Side-chain substitutions in a nanobody against an Oleiagrimonas phosphopantetheinyl transferase domain

The target, a 4'-phosphopantetheinyl transferase domain-containing protein from Oleiagrimonas: MPARASRDLSDDAVHVWRLPYRRGEGRAPLRRLLAAYLDTTSDRVQFHDGEHGRPVLRDAPTALDFNWSHSGDIALVAIARGLPQLGIDIEVSRPRPRALALAERFFAIDEHTRIAALPDTQRTDAFLRLWTAKEAVLKGLGEGLRYGLHRVAFRLVEGEPVAHAFDGPVGPPGAWQLHPLARPDFTACLAWRGAPRRVHWLHMTES

The starting nanobody (VHH): QVQLQESGGGLVQAGGSLRLSCAASGNSRELKIMGWYRQAPGKEREFVAAIAGDGFTSYADSVKGRFTISRDNAKNTVYLQMNSLKPEDTAVYYCASLLYDYWGQGTQVTVSS

Predicted complex (target, then binder):
Amino acid sequence: MPARASRDLSDDAVHVWRLPYRRGEGRAPLRRLLAAYLDTTSDRVQFHDGEHGRPVLRDAPTALDFNWSHSGDIALVAIARGLPQLGIDIEVSRPRPRALALAERFFAIDEHTRIAALPDTQRTDAFLRLWTAKEAVLKGLGEGLRYGLHRVAFRLVEGEPVAHAFDGPVGPPGAWQLHPLARPDFTACLAWRGAPRRVHWLHMTES
Amino acid sequence: QVQLQESGGGLVQAGGSLRLSCAASGNSRELKIMGWYRQAPGKEREFVAAIAGDGFTSYADSVKGRFTISRDNAKNTVYLQMNSLKPEDTAVYYCASLLYDYWGQGTQVTVSS
């Protein structure tokens, strides 16, 4: 499956893989997937870490970019050619009783106010949709929480995060493509800076 | 399973200092935002300080300039340096993993006048 999909990775596409993930696997699932795209073996896939511990291919062809995130038993891997500002974030669905307090501390004041206006039963989902969108953009930029989550602000429009106000080096919201994904068991967002592309959502089952 | 264990509480005179420690077990997602809350008798648990894995910090107004939160990612340990302590700082101090809502058992801090 990954070997076939790798042949279809054109310059106008982004591939997003859903993989099963087990605690303690480290980067092994990521290596296996990238090996197919690099036409090599997983033991030859080497990384060095960026400023925030995100892996970057050490010896890759200059055009292959990726980002990944895992939460619970799920990993997401975004892969593209010629897209260096690419980010993805996932959070599994579970109770977040601190969601409103975290939004008050770290989000823009308007974002916190809008979450606070929701019924209690909707606040965790709203928080996670904003959180994963912010994280995806910051990962694409190569930044972390030190950037300030309030500086990458969103609104929820019909439940989907829509960029509202971005401040600083992240540049204007219109420079970014955003592809949120929510399922009953997780919330995620894919983001990149650049032109629109086709997103191919791919699923790897355990073999 | 995230496990959090606080230490370093005790009795101190007003104007004194204490350093709290929180030994944590968990993965980087579970420990991404760590923090301290406190609860005085008869009061609600209140926010004190938070720290992210990349070192970003946030403080309650009542402790800014007196308390410093830090973390050692290699040891999975979070610290709260408390200076210029006041009697109103008397409380049980709790370490927490804030995104996943895990809490320690608490450590007593008592500031005598």

The site combined a hydrophobic patch on the target's helices (Leu102, Phe106, Phe127, Trp131, Leu145) with acidic residues (Asp89, Glu91, Glu135) and many arginines (Arg23, Arg94, Arg96, Arg98, Arg105, Arg146). The nanobody approached it with all three CDR loops and framework Phe47. Residues are numbered sequentially along each chain, not by an antibody scheme, and all substitutions are in the nanobody. Every structure and binding effect described here was computed, and none was measured.

Variant 1. R29S, in CDR1, outperformed the starting design in silico. Arg29 had lain against the target's His70 and Ser71 and hydrogen-bonded to the His70 backbone, whereas serine only grazed them. The nanobody's Lys32 left the target's Leu145 and gained salt bridges to its Asp89 and Glu91, while contacts with the target's Phe106 and Arg105 were lost. Removing the bulky arginine may have let the lysine reach the acidic pair. Ser29 was carried forward.

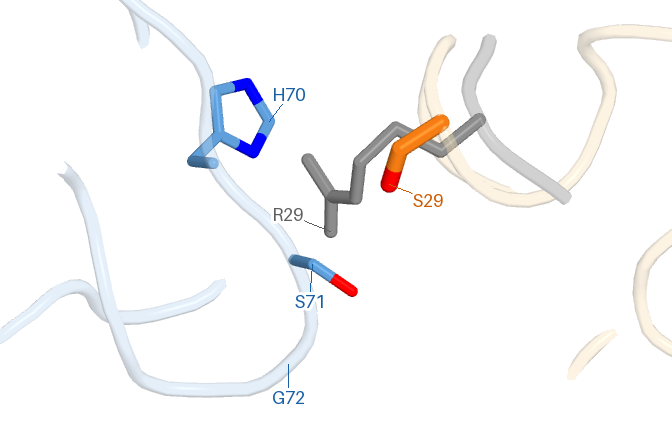
R29S beside the target's His70, Ser71 and Gly72, with the old side chain in gray, the new one in orange and target residues in blue. Each close-up shows one of several predicted models, with close polar atoms joined by dashes; some don't hold up in repeat predictions, and the text doesn't count them.

Variant 2. L99V, in CDR3, was predicted to destabilize the complex severely. Leu99 had rested against the target's Phe127 and Trp131. Valine kept Trp131 and the backbone hydrogen bond to the target's Arg96, but touched its Leu102 instead of Phe127. The nanobody's Glu30 also lost its salt bridge to the target's Arg23. The shorter, beta-branched side chain probably could not fill the aromatic pocket, and Leu99 stayed.

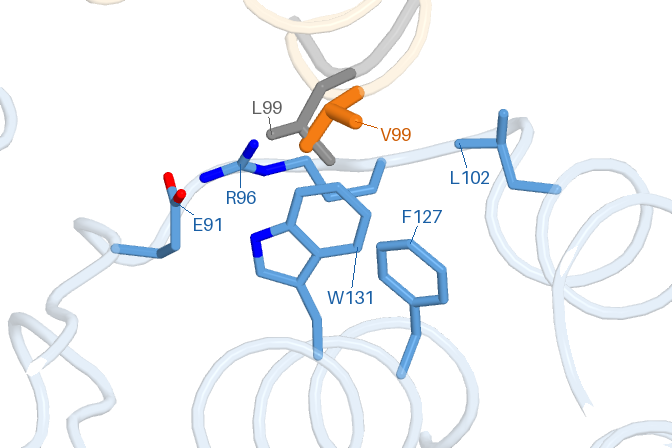
L99V among the target's Leu102, Phe127 and Trp131.

Variant 3. With G26N and I33L in CDR1 and L99Y in CDR3, predicted affinity decreased sharply. Position 26 remained peripheral. Leu33 met the target's Phe106 in place of Trp131 and Leu145, while Tyr99 still reached the target's Phe127 and Trp131 and added hydrogen bonds to Glu91 and Trp131. Salt bridges to the target's Arg23 and Glu135 disappeared. Reshaping the hydrophobic center may have cost more than the new bonds returned, but no single substitution could be blamed. None was kept.

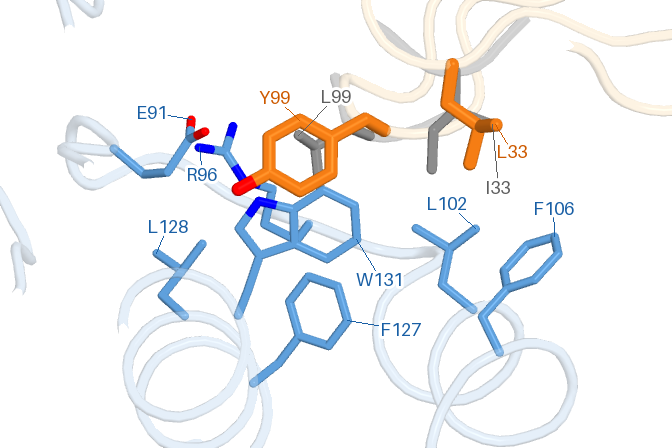
L99Y and I33L with the target's Glu91, Phe106, Phe127 and Trp131.

Variant 4. The calculation favored S29K in CDR1, combined with G53F and S58R in CDR2. Where serine had made little contact, Lys29 took over the salt bridges to the target's Asp89 and Glu91 from the nanobody's Lys32 and hydrogen-bonded to the target's Ser69 and Ile90 backbone. Phe53, like glycine before it, made no lasting contact. Arg58 bonded to the backbone of the target's Arg105 and stayed beside Phe106, much as serine had engaged both residues. A flexible amine suits an acidic recess, making Lys29 a plausible but unproven source of the gain. All three entered the best design so far.

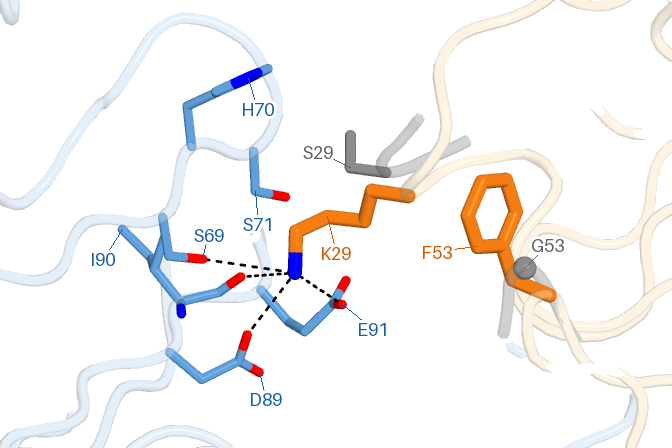
S29K and G53F, shown with the target's Ser69, His70, Asp89, Ile90 and Glu91.

Variant 5. D54E and R58S in CDR2, with Y100N in CDR3, underperformed the best design so far in silico. Glu54 retained aspartate's hydrogen bonds to the backbone of the target's Leu145 and Arg146, but Ser58 scarcely reached the target's Arg105. Asn100 exchanged tyrosine's hydrogen bonds to the target's Ser71 and Glu91 for others to Arg94 and Arg96. The contacts did not single out a cause, and the set was dropped.

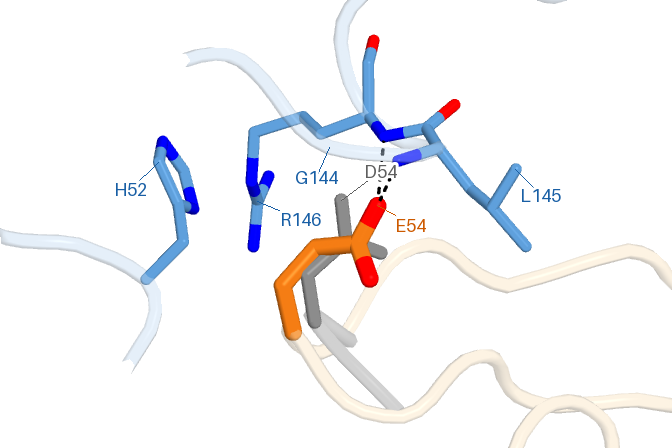
D54E beside the target's Gly144, Leu145 and Arg146.

Variant 6. N27D in CDR1, with D54Y and G55S in CDR2, left predicted affinity about the same. Positions 27 and 55 stayed at the margin. Tyr54 gave up all of aspartate's contacts with the target's Leu145 and Arg146, while the nanobody's Ala50 and Ala52 settled against the target's Phe106. Either the aspartate's bonds mattered little or this rearrangement compensated for them. The variant was not adopted.

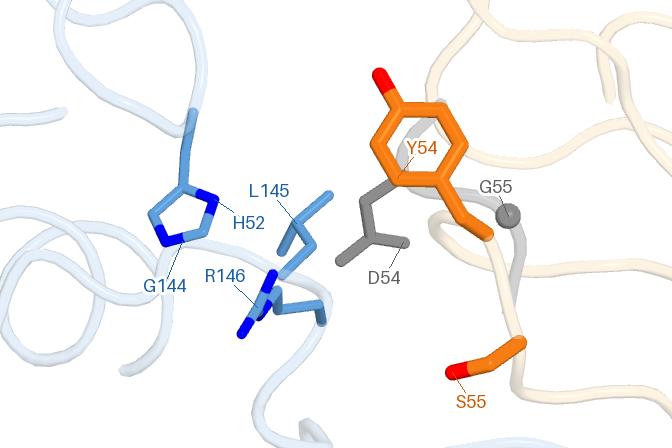
D54Y and G55S near the target's Gly144, Leu145 and Arg146.

Variant 7. I33G in CDR1, D54S in CDR2 and D101R in CDR3 were together strongly disfavored by the calculation. No reliable binding geometry emerged, so only the old contacts could inform an explanation. Ile33 had touched the target's Leu102, Phe106, Trp131 and Leu145, Asp54 had bonded to its backbone, and Asp101 had paired with its Arg98. Emptying a hydrophobic position and bringing positive charge toward an arginine were both plausible penalties. All three were discarded.

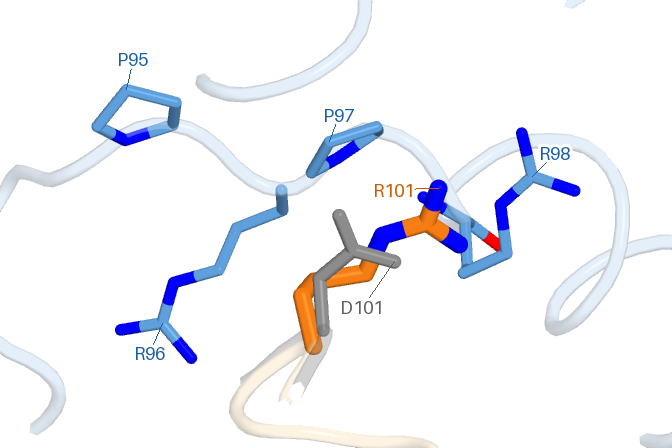
D101R laid onto the earlier design's pose, near the target's Arg96, Pro97 and Arg98.

Variant 8. E30S in CDR1, with F56Y and R58S in CDR2, was expected to reduce affinity. Ser30 could not replace glutamate's salt bridge to the target's Arg23, and Ser58 lost arginine's hold on the target's Arg105 backbone and Phe106. Tyr56 touched the target's Phe106, Leu145 and Arg146 just as phenylalanine had. The lost polar contacts may have contributed, though a cost from the added hydroxyl could not be excluded. The best design so far was unchanged.

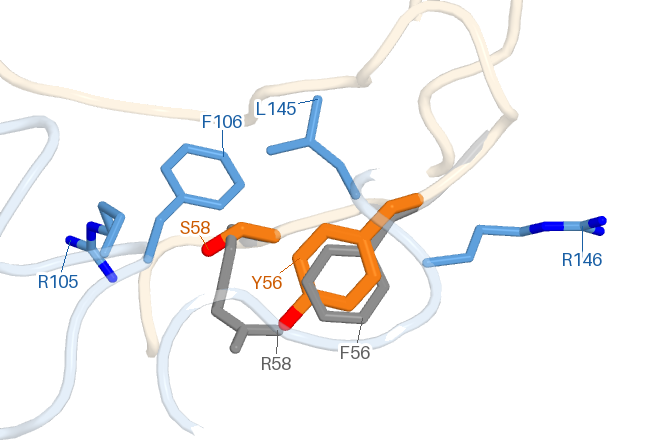
F56Y and R58S with the target's Arg105, Phe106, Leu145 and Arg146.

Variant 9. Y100D, in CDR3, was essentially neutral in silico. Tyrosine had hydrogen-bonded to the target's Ser71 and Glu91. Aspartate instead formed salt bridges with the target's Arg94 and Arg96, but sat close to the like-charged Glu91, and the nanobody's Tyr102 lost its bond to Arg94. Gains and losses may have canceled in this region of mixed charge. Tyr100 was retained.

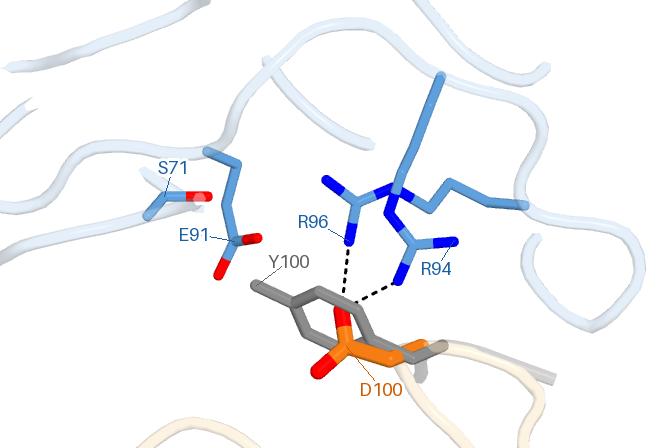
Y100D among the target's Ser71, Glu91, Arg94 and Arg96.

Variant 10. A52V, G55V and F56H, all in CDR2, were predicted to stabilize the complex. Val52 reached the target's Phe106 as well as the Leu145 that alanine had touched, and Val55 leaned on the target's Arg146, which glycine had only skimmed. His56 traded phenylalanine's contact with the target's Phe106 for hydrogen bonds to the backbone of Leu145 and Arg146. The nanobody's Phe53 and Asp54 also engaged Arg146, the latter by a salt bridge, although its Ile33 lost Phe106 and Leu145. The loop seemed to fit better as a whole, with nonpolar groups on the patch and a polar ring at exposed backbone. The three were carried forward together.

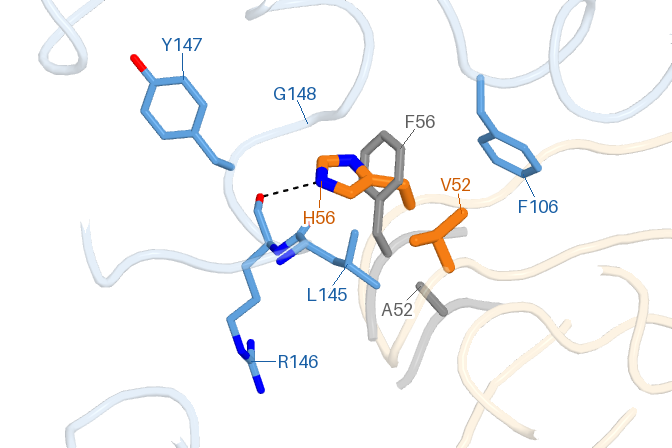
F56H and A52V with the target's Phe106, Leu145, Arg146 and Gly148.

Variant 11. Predicted affinity fell steeply with V52G in CDR2 and L99W and Y102I in CDR3. The complex could not be modelled with confidence. Glycine removed the side chain that had touched the target's Phe106 and Leu145, and isoleucine could not reproduce tyrosine's hydrogen bond to its Arg94. Tryptophan may also have been too large for leucine's place beside the target's Phe127 and Trp131. These possibilities were not separated, and none of the substitutions was kept.

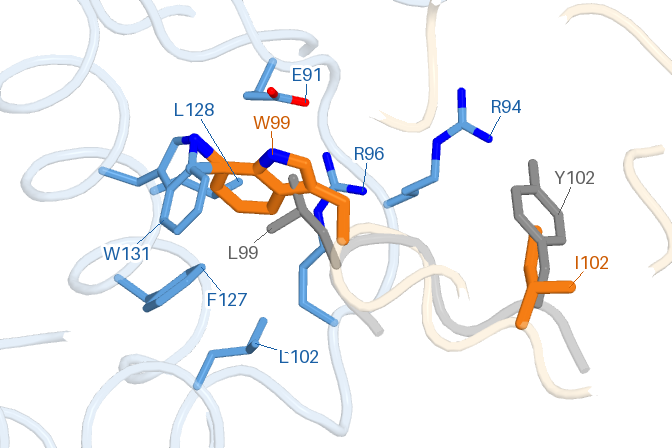
L99W and Y102I with the target's Arg94, Phe127 and Trp131.

Variant 12. V52A in CDR2, with Y100M and D101H in CDR3, underperformed by a wide margin in silico. Again there was no dependable model of the complex. Alanine shortened the reach toward the target's Phe106, methionine lacked tyrosine's hydroxyl for its Ser71 and Glu91, and histidine removed the negative charge facing its Arg98. Since earlier designs had accommodated Ala52 and a change at position 100, suspicion fell on losing Asp101, though this was not tested alone. The set was rejected.

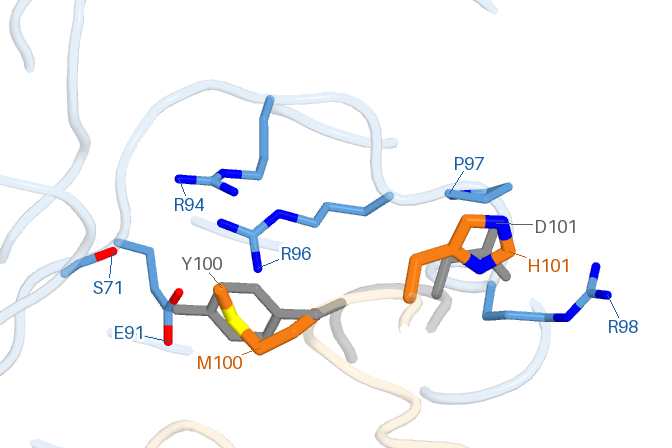
Y100M and D101H with the target's Glu91, Arg94, Pro97 and Arg98.

Variant 13. R58S, in CDR2, made no appreciable difference to predicted affinity. Serine lost the hydrogen bond to the backbone of the target's Arg105 but still touched Arg105 and Phe106. That bond apparently contributed little here, which suggested that the other substitutions mattered more in variants 5 and 8, although those had a different CDR2. Arg58 remained.

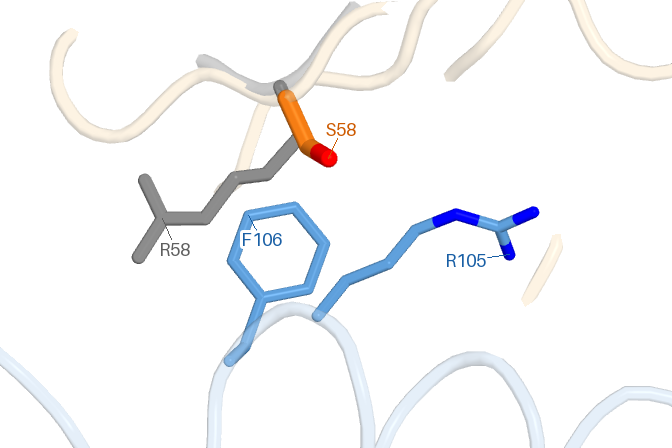
R58S beside the target's Arg105 and Phe106.

Variant 14. The calculation neither favored nor disfavored N27R in CDR1, R58K in CDR2 and Y102E in CDR3. Position 27 stayed peripheral, and Lys58 reproduced arginine's contacts with the target's Arg105 and Phe106. Glu102 lost tyrosine's bond to the target's Arg94, while the nanobody's Lys29 let go of the target's Ser69, His70 and Asp89. These contacts were perhaps partly dispensable, or offset by the nanobody's Lys32 meeting the target's Trp131. Nothing was carried forward.

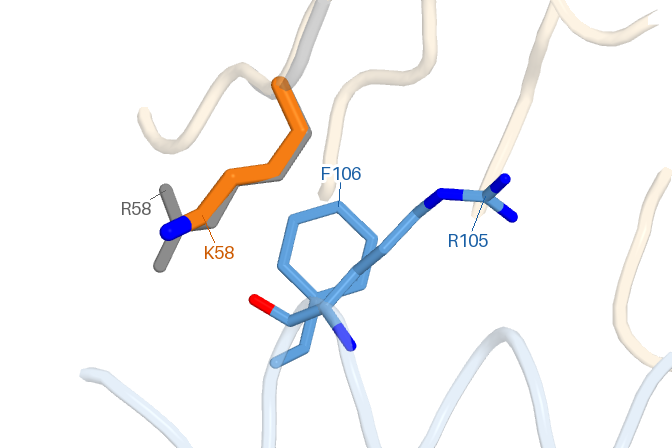
R58K beside the target's Arg105 and Phe106.

Variant 15. F53G, in CDR2, was predicted to leave the complex about as stable as before. The ring's contact with the target's Arg146 vanished, and glycine merely brushed its Leu145. The ring therefore seemed to add little, perhaps because neighboring CDR2 residues already covered Arg146. Phe53 stayed in place.

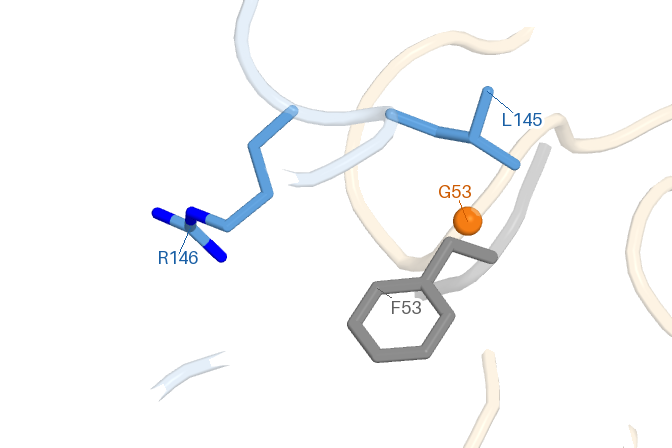
F53G near the target's Leu145 and Arg146.

Variant 16. Y100G, in CDR3, was expected to have little effect on affinity. Tyrosine's contacts with the target's Ser71, Glu91 and Arg96 disappeared, leaving a backbone hydrogen bond to Arg94. The nanobody's Glu30 switched from the target's Arg23 to Arg94 as its Tyr102 released that residue. As in variant 9, a well-connected side chain proved replaceable in the model, possibly because nearby polar groups found other partners. The substitution was not adopted.

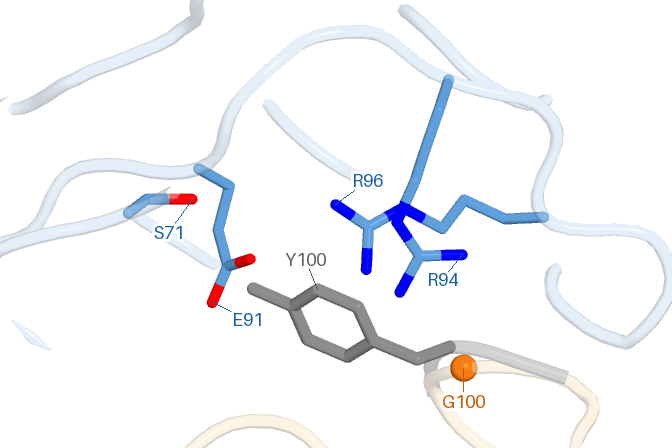
Y100G among the target's Ser71, Glu91, Arg94 and Arg96.

The best design overall was variant 10, which differed from the start by R29K, A52V, G53F, G55V, F56H and S58R. It far outperformed the starting nanobody in silico, and its interface was modelled with confidence.

Its sequence: QVQLQESGGGLVQAGGSLRLSCAASGNSKELKIMGWYRQAPGKEREFVAAIVFDVHTRYADSVKGRFTISRDNAKNTVYLQMNSLKPEDTAVYYCASLLYDYWGQGTQVTVSS

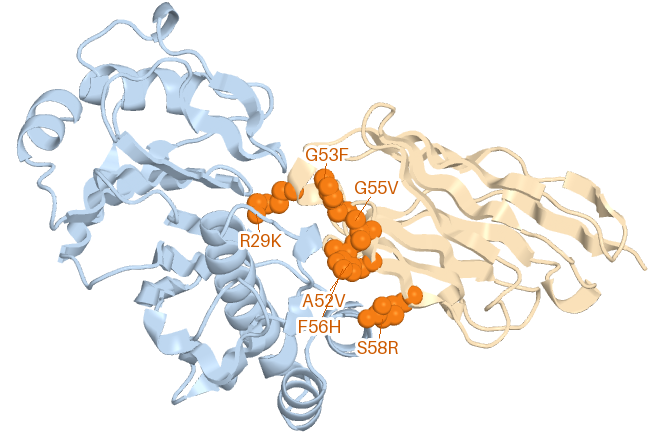
The whole final complex, with the target in pale blue, the nanobody in pale orange and side chains that differ from the start as orange spheres.

The predictions favored a binder that fitted the target's hydrophobic patch with medium-sized aliphatic side chains. The clearest case was the nanobody's Leu99 against the target's Phe127 and Trp131: valine alone was strongly disfavored, as were the combinations containing tyrosine or tryptophan. With less direct evidence, the predictions favored Ile33 against the target's Leu102 and Trp131, and a CDR2 with Val52 on the target's Phe106 and Leu145, Val55 on its Arg146 and His56 bonding to the adjacent backbone.

Around this center, the favored designs matched the target's charges, with lysine at nanobody positions 29 and 32 facing the target's Asp89, Glu91 and Glu135, and acidic residues at positions 30 and 101 facing its Arg23 and Arg98. Nanobody positions 53, 58 and 100 tolerated much smaller side chains, and 27, 54 and 102 appeared permissive within some combinations. The calculations argued against arginine at position 29 and resizing Leu99 and, more tentatively, against glycine at 33 or 52 and removing the negative charge at 101.